Side-chain edits in a nanobody designed against HPr

The binder covers a largely nonpolar patch of helical surface, edged by loops, on the phosphocarrier protein HPr from a Deltaproteobacteria bacterium. Structures and outcomes alike come from computational prediction, with nothing measured in a laboratory.

Target sequence: MIVEETFEIVNEKGMHARAAGKVVALAKQFESEIYLIKDGNAVDAKSILEMMTLAAAKGSKVTVRAEGRDAQTAVAAIGAVIEDKFGEEA

Starting nanobody: QVQLVETGGGLVQAGGSLRLSCAASGSISSIIVVGWFRQAPGKEREFVATIFVDLGVAYYADSVKGRFTISRDNGKNMVYLQMHSLKPEDTAIYYCAAADSPEFLTEEDYDYWGQGTQVTVSS

Predicted starting complex, target first:
């Protein structure tokens, strides 16, 4: 089971340390392997070190890809965090 | 064992607002998600919204995005569904549900259920 969907980064600060930490914490709830892909570069969504290298600014397109039995739910949950600006006001 | 009790249902005019509450008790430390489902007369129960209780991350059905907000309190034993811009088609019995796993999209994903609270939206 492979599921992927592309989202736009909409918060002012983009995927900085606090945002990446929230994604990592959520991703670790799922059994699926989960990657964030930007400009052909894939990072493990369960690794804070890799996530910090993604450099996804506001306006960037990021693809969330999950492989596993809970892949559909994982992509849906991580996409919701991105669309909610990682819980930031702006 | 987990018990869930919904409150806050009632009658409201279209365009109005209601806030539903779900009180959880029992062995709640293992709960990962709490969500809301609704069942209109003659229809199947449908997903409305869910929240990852420790993380505060929320997911919404498309039909309620922008109108409903799910949240939880600091103790994580109370989950709220704030409903705005209510429409007659939102009329349903609303059920609180909880699960020990991160799956949340279908009613089969949830282990514990409340008895429901009626929401009626008049035109």
């Amino acid at each position: 089971m492979i599921v992927e969907e592309t989202f736009e980064i909409v918060n002012e600060k983009g995927m900085h340390a606090r945002a990446a930490g929230k994604v990592v914490a959520l991703a670790k709830q799922f059994e699926s392997e989960i990657y964030l892909i930007k400009d052909g570069n894939a990072v493990d969504a369960k690794s804070i070190l890799e996530m910090m290298t993604l450099a996804a600014a506001k306006g960037s397109k990021v693809t969330v890809r999950a492989e596993g039995r809970d892949a559909q739910t994982a992509v849906a949950a991580i996409g919701a965090v991105i669309e909610d600006k990682f819980g930031e006001e702006a | 064992q987990v018990q869930l009790v919904e409150t806050g249902g009632g009658l409201v005019q279209a365009g109005g607002s209601l806030r539903l509450s779900c009180a959880a008790s029992g062995s709640i430390s293992s709960i990962i998600v709490v969500g809301w489902f609704r069942q209109a007369p003659g229809k199947e129960r449908e997903f409305v919204a869910t929240i990852f209780v420790d993380l505060g991350v929320a997911y919404y059905a498309d039909s309620v995005k922008g109108r409903f907000t799910i949240s939880r309190d600091n103790g994580k034993n109370m989950v709220y569904l704030q409903m705005h811009s209510l429409k007659p088609e939102d009329t349903a019995i609303y059920y609180c549900a909880a699960a020990d796993s991160p799956e949340f999209l279908t009613e089969e994903d949830y282990d514990y259920w409340g008895q429901g609270t009626q929401v009626t939206v008049s035109s």

Numbering runs sequentially along each chain rather than following an antibody scheme. The target's helices contribute Ala25, Leu26, Gln29, Thr73, Ala76, Ala77, Ala80 and Val81, and its loops add Phe30, Arg69 and Asp70. The binder meets them mainly through CDR2 and CDR3. Each candidate is made from and compared with the current lead, initially the starting nanobody. All edits are in the binder.

1. The first edit is p.Ile32Trp in CDR1, where isoleucine grazes target Gln29. The prediction is reduced binding. No reliable pose emerges, possibly because the bulky indole does not fit at this edge of the interface. The edit is dropped.

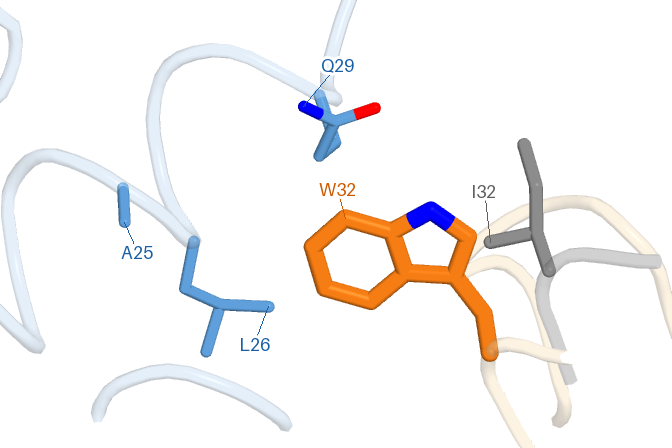
Binder edit p.Ile32Trp with target Ala25, Leu26 and Gln29; in close-ups the old side chain is gray, the new one orange and target residues blue. These views use one predicted model apiece and draw its polar contacts as dashes; a bond that most other predictions lack is treated as absent in the text.

2. The edit p.Asp109Glu lengthens an acidic CDR3 side chain that has no consistent target contact. It is predicted to be roughly neutral for binding. Glutamate keeps the charge and also finds no steady partner, which probably explains the result. The current lead stays.

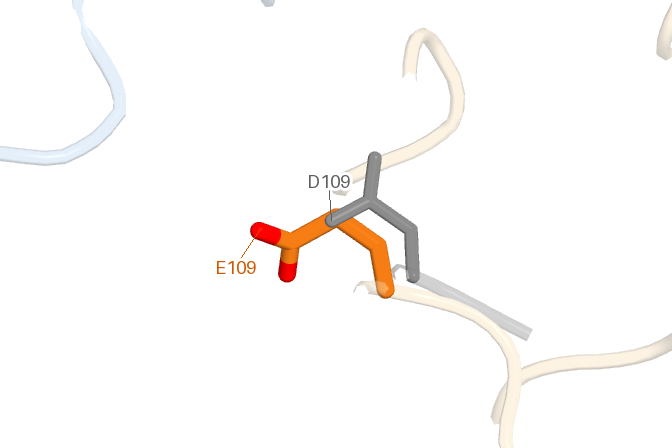
Binder edit p.Asp109Glu, with no target residue near enough to draw.

3. In CDR2, p.Leu55Glu replaces a leucine resting on target Ala25 and Leu26. As a variant of the current lead, this is a much weaker predicted binder, and it is discarded. The model cannot place it confidently. A carboxylate would likely give up water here without finding a compensating partner among these nonpolar side chains.

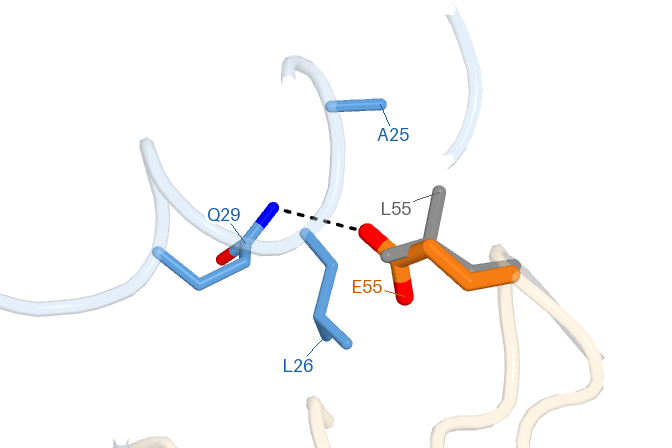
Binder edit p.Leu55Glu with target Ala25, Leu26 and Gln29.

4. In CDR3, p.Pro102Asn replaces a proline lying against target Gln29 and Phe30. Following this edit, the nanobody is predicted to bind more weakly. Its pose is uncertain, and a polar amide may be a poor match for the phenylalanine ring. Proline is retained.

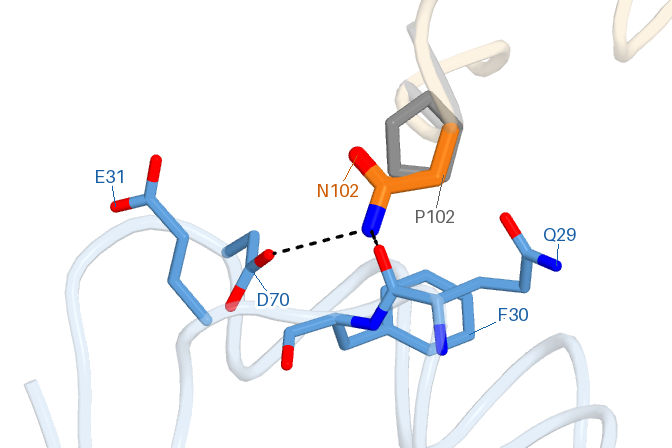
Binder edit p.Pro102Asn with target Gln29, Phe30, Glu31 and Asp70.

5. The CDR2 edit p.Ala58Pro alters a residue that only brushes target Ala80. With proline present, the modelled grip stays about the same. The marginal contact persists, and the backbone apparently tolerates the rigid ring. The edit is not adopted.

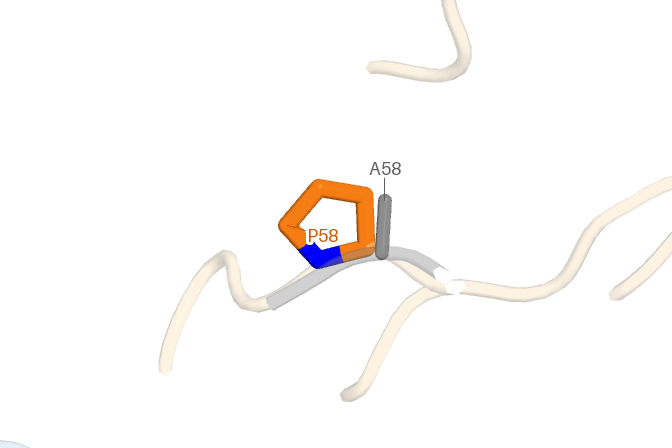
Binder edit p.Ala58Pro, with no target residue close enough to show.

6. The edit p.Phe104Ala removes a CDR3 ring that sits on target Thr73 and Ala77. With it, the nanobody is expected to bind less tightly. No dependable complex results, plausibly because a methyl group cannot cover the surface that these small target residues leave open. Phenylalanine stays.

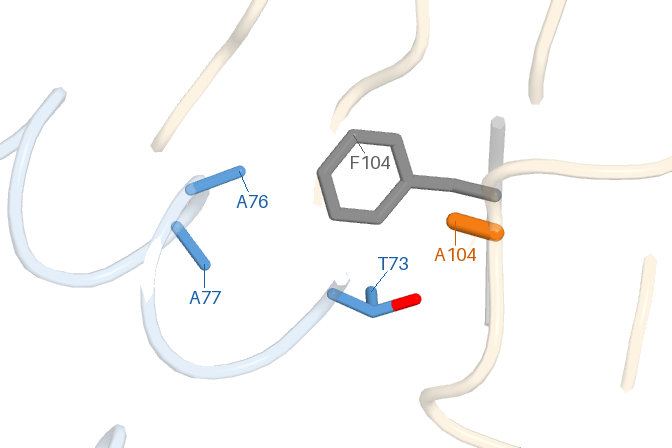
Binder edit p.Phe104Ala with target Thr73, Ala76 and Ala77.

7. This candidate combines p.Pro102Ala and p.Asp109Glu. The proline contacts target Gln29 and Phe30, while the aspartate has no steady partner. The prediction is enhanced binding, and the pair forms the new lead. Ala102 keeps both contacts, and Glu109 just reaches target Arg69. Elsewhere, binder Phe52 and Leu55 gain contact with target Gln29, binder Leu105 meets target Thr73, and Phe52 leaves target Ala77. Because p.Asp109Glu alone was neutral, the small, nonpolar alanine may be what lets the loops resettle. It is never tested alone, however, so the gain may require both edits.

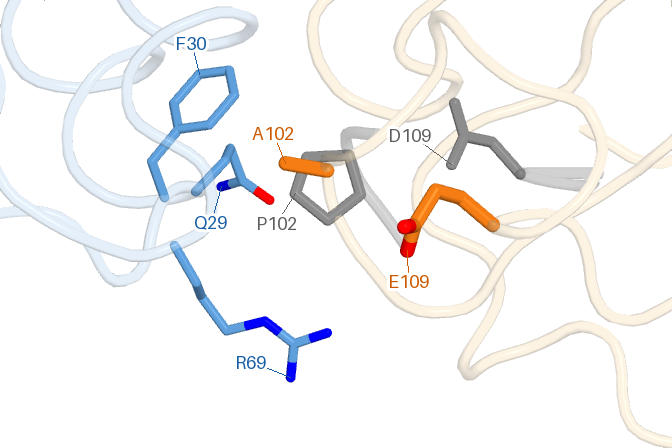
Binder edits p.Pro102Ala and p.Asp109Glu with target Gln29, Phe30 and Arg69.

8. In CDR2, p.Phe52Leu replaces a ring that now spans target Leu26, Gln29 and Phe30. The edit is predicted to be highly unfavorable for binding and is rejected. The pose becomes unreliable. Leucine is still hydrophobic, so the loss suggests that this site needs the size or flat face of the aromatic ring.

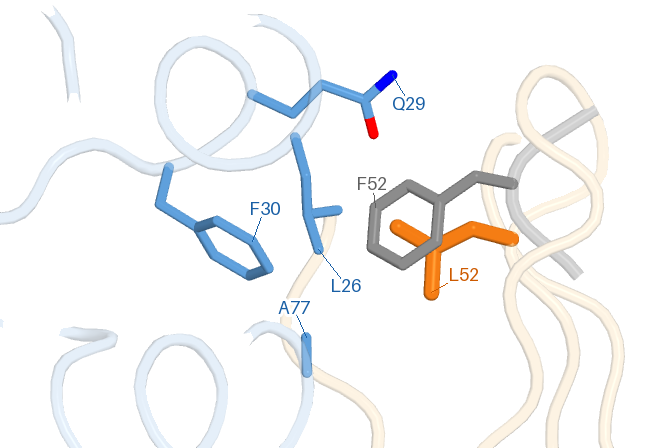
Binder edit p.Phe52Leu with target Leu26, Gln29, Phe30 and Ala77.

9. The edit p.Ile32Ser returns to the CDR1 residue that lightly touches target Gln29. This variant is a far weaker predicted binder than the current lead, which stands. No clear pose is found. So faint a contact hardly explains the loss; the nonpolar bulk of isoleucine may also support the neighboring binder loops.

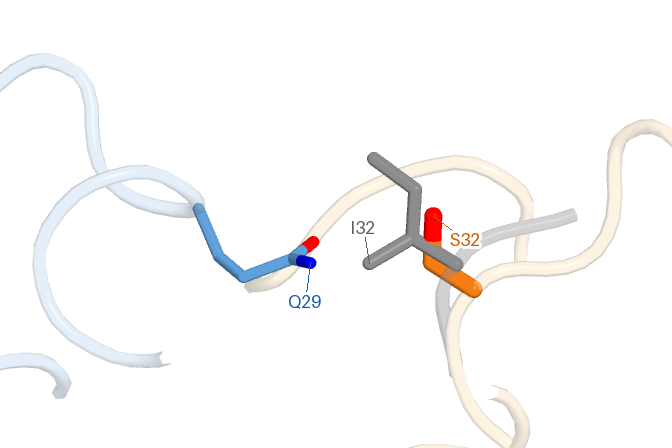
Binder edit p.Ile32Ser with target Gln29.

10. Two CDR3 edits come together, p.Phe104Ile and p.Glu109Gln. The phenylalanine lies on target Thr73 and Ala77, and the glutamate skims target Arg69. Following these edits, predicted binding is much weaker, and neither is kept. The model gives no trustworthy pose. Exchanging a flat ring for a branched chain and removing a charge near arginine could each contribute, but their effects cannot be separated.

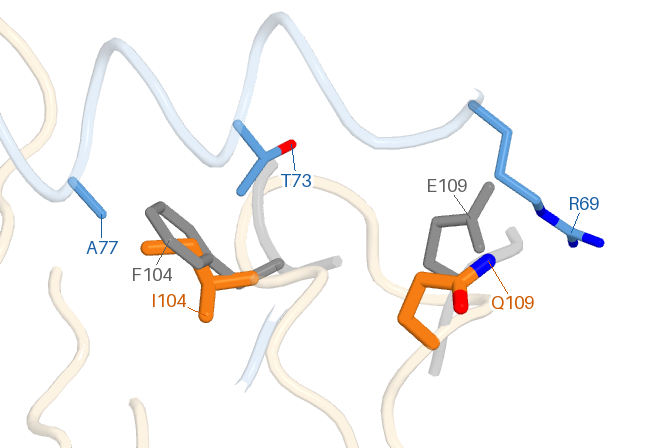
Binder edits p.Phe104Ile and p.Glu109Gln with target Arg69, Thr73 and Ala77.

11. This candidate pairs p.Phe52Gly with p.Phe104Tyr. The first ring covers target Leu26, Gln29 and Phe30, and the second covers Thr73 and Ala77. With both edits present, the modelled hold loosens sharply, and both are dropped. The placement is unresolved. Since even leucine was poorly tolerated at position 52, glycine could account for the loss, leaving the effect of the tyrosine hydroxyl unknown.

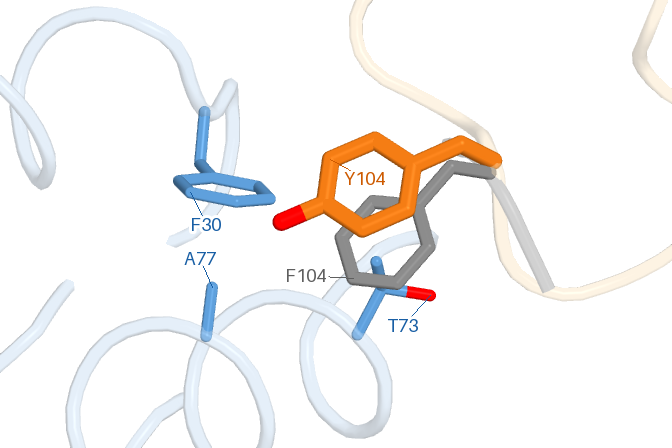
Binder edit p.Phe104Tyr, laid onto the earlier design's pose, with target Phe30, Thr73 and Ala77.

12. The edit p.Leu55Tyr replaces the CDR2 leucine that contacts target Ala25, Leu26 and Gln29. With it, the nanobody is expected to bind far less tightly. No convincing pose is obtained. Together with the glutamate result, this suggests a site suited to a compact aliphatic side chain rather than a longer, polar-tipped one. Leucine remains.

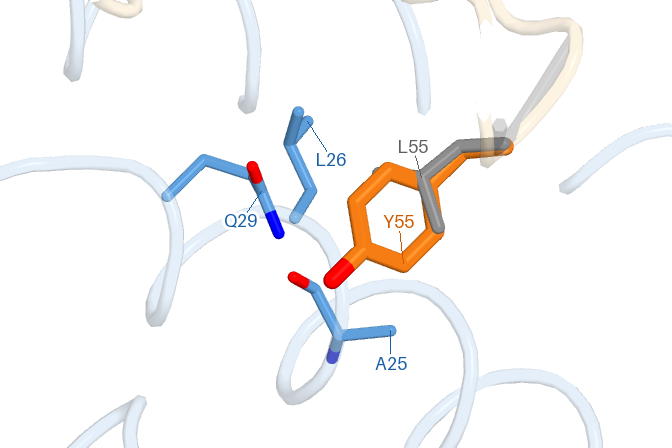
Binder edit p.Leu55Tyr, laid onto the earlier design's pose, with target Ala25, Leu26 and Gln29.

13. The edit p.Ile32Val shortens the CDR1 side chain at the fringe of target Gln29. The prediction is essentially unchanged binding. Valine makes the same light contact and seems to preserve enough branched, nonpolar bulk. The current lead keeps isoleucine.

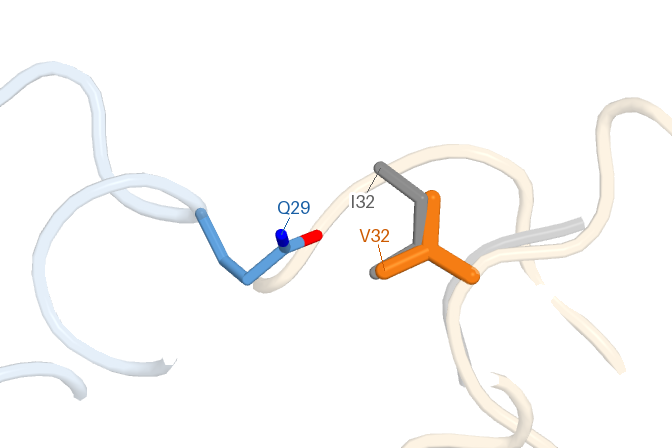
Binder edit p.Ile32Val with target Gln29.

14. The edit p.Ile32Gly removes that side chain and its slight contact with target Gln29. It is predicted to be strongly unfavorable for binding and is set aside. The model settles on no firm pose. As with serine, lost nonpolar bulk is a plausible cause, and glycine may also make CDR1 more flexible.

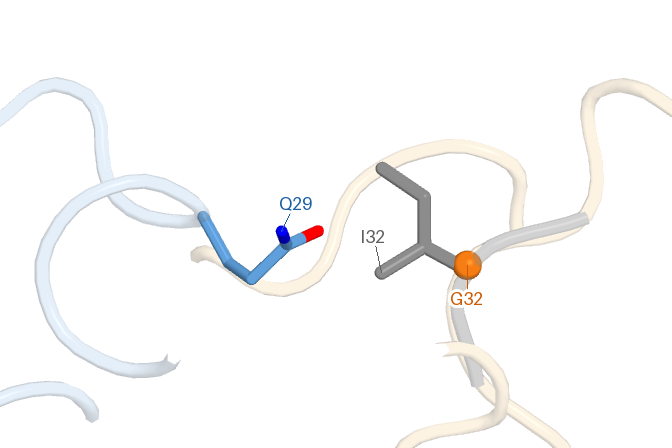
Binder edit p.Ile32Gly, laid onto the earlier design's pose, with target Gln29.

15. The edit p.Ile32Leu substitutes an isomer for the isoleucine that grazes target Gln29. This variant is a stronger predicted binder and becomes the current lead. Leu32 now packs firmly against Gln29. Branching one carbon farther from the backbone probably brings its methyl groups closer to the glutamine without the bulk of tryptophan.

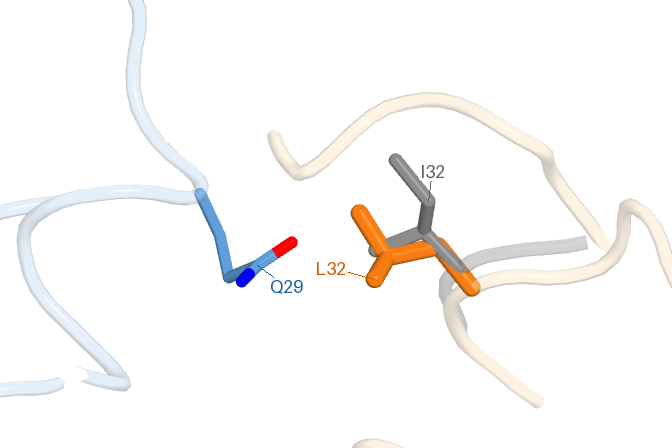
Binder edit p.Ile32Leu with target Gln29.

16. In CDR2, p.Ala58Met lengthens the residue in marginal contact with target Ala80. Following this edit, the nanobody is predicted to bind more strongly, and the edit is carried forward. Met58 still only brushes Ala80, so its contacts do not explain the gain.

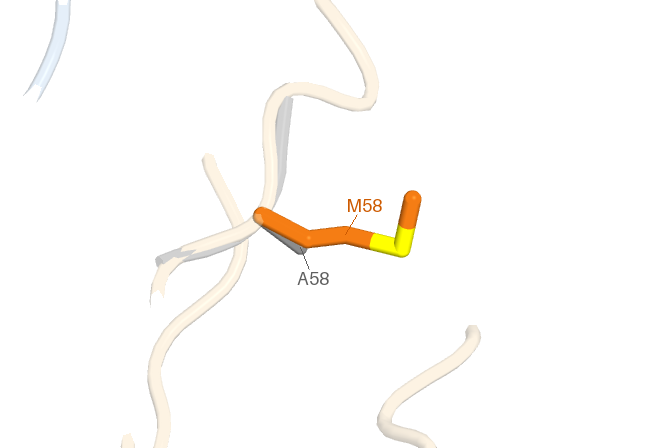
Binder edit p.Ala58Met, with no target residue within drawing range.

Candidate 16 is the best design overall, carrying p.Ile32Leu, p.Ala58Met, p.Pro102Ala and p.Asp109Glu. Its interface is modelled with confidence, and its predicted binding is far better than that of the starting nanobody.

Final nanobody: QVQLVETGGGLVQAGGSLRLSCAASGSISSILVVGWFRQAPGKEREFVATIFVDLGVMYYADSVKGRFTISRDNGKNMVYLQMHSLKPEDTAIYYCAAADSAEFLTEEEYDYWGQGTQVTVSS

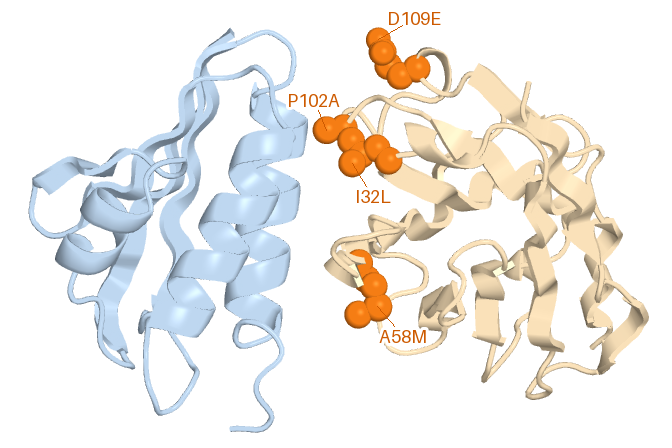
The whole final complex, with the target pale blue, the binder pale orange and side chains that differ from the start as orange spheres.

In the final model, binder Val57 lies on target Leu26 and Val81, Tyr59 on Ala76 and Ala80, and Leu105 on Thr73. Binder Glu103 sits against target Asp70 and hydrogen-bonds to Thr73. None of these four binder positions is varied, so their preferences are untested. Binder Glu109 now forms a salt bridge with target Arg69, although its separate contribution is uncertain.

For this target, the predictions favor closely fitted nonpolar side chains. Binder Phe52 and Leu55 cover the patch around target Leu26 and Gln29, while binder Phe104 covers target Thr73 and Ala77. Position 32 favors a medium aliphatic residue, preferably leucine, against target Gln29. Alanine at 102, beside target Phe30, is favored in combination with glutamate at 109, and methionine is preferred at 58 for unclear reasons. The predictions argue against shrinking either phenylalanine, placing glutamate or tyrosine at 55, introducing asparagine at 102, or making position 32 very small or very bulky.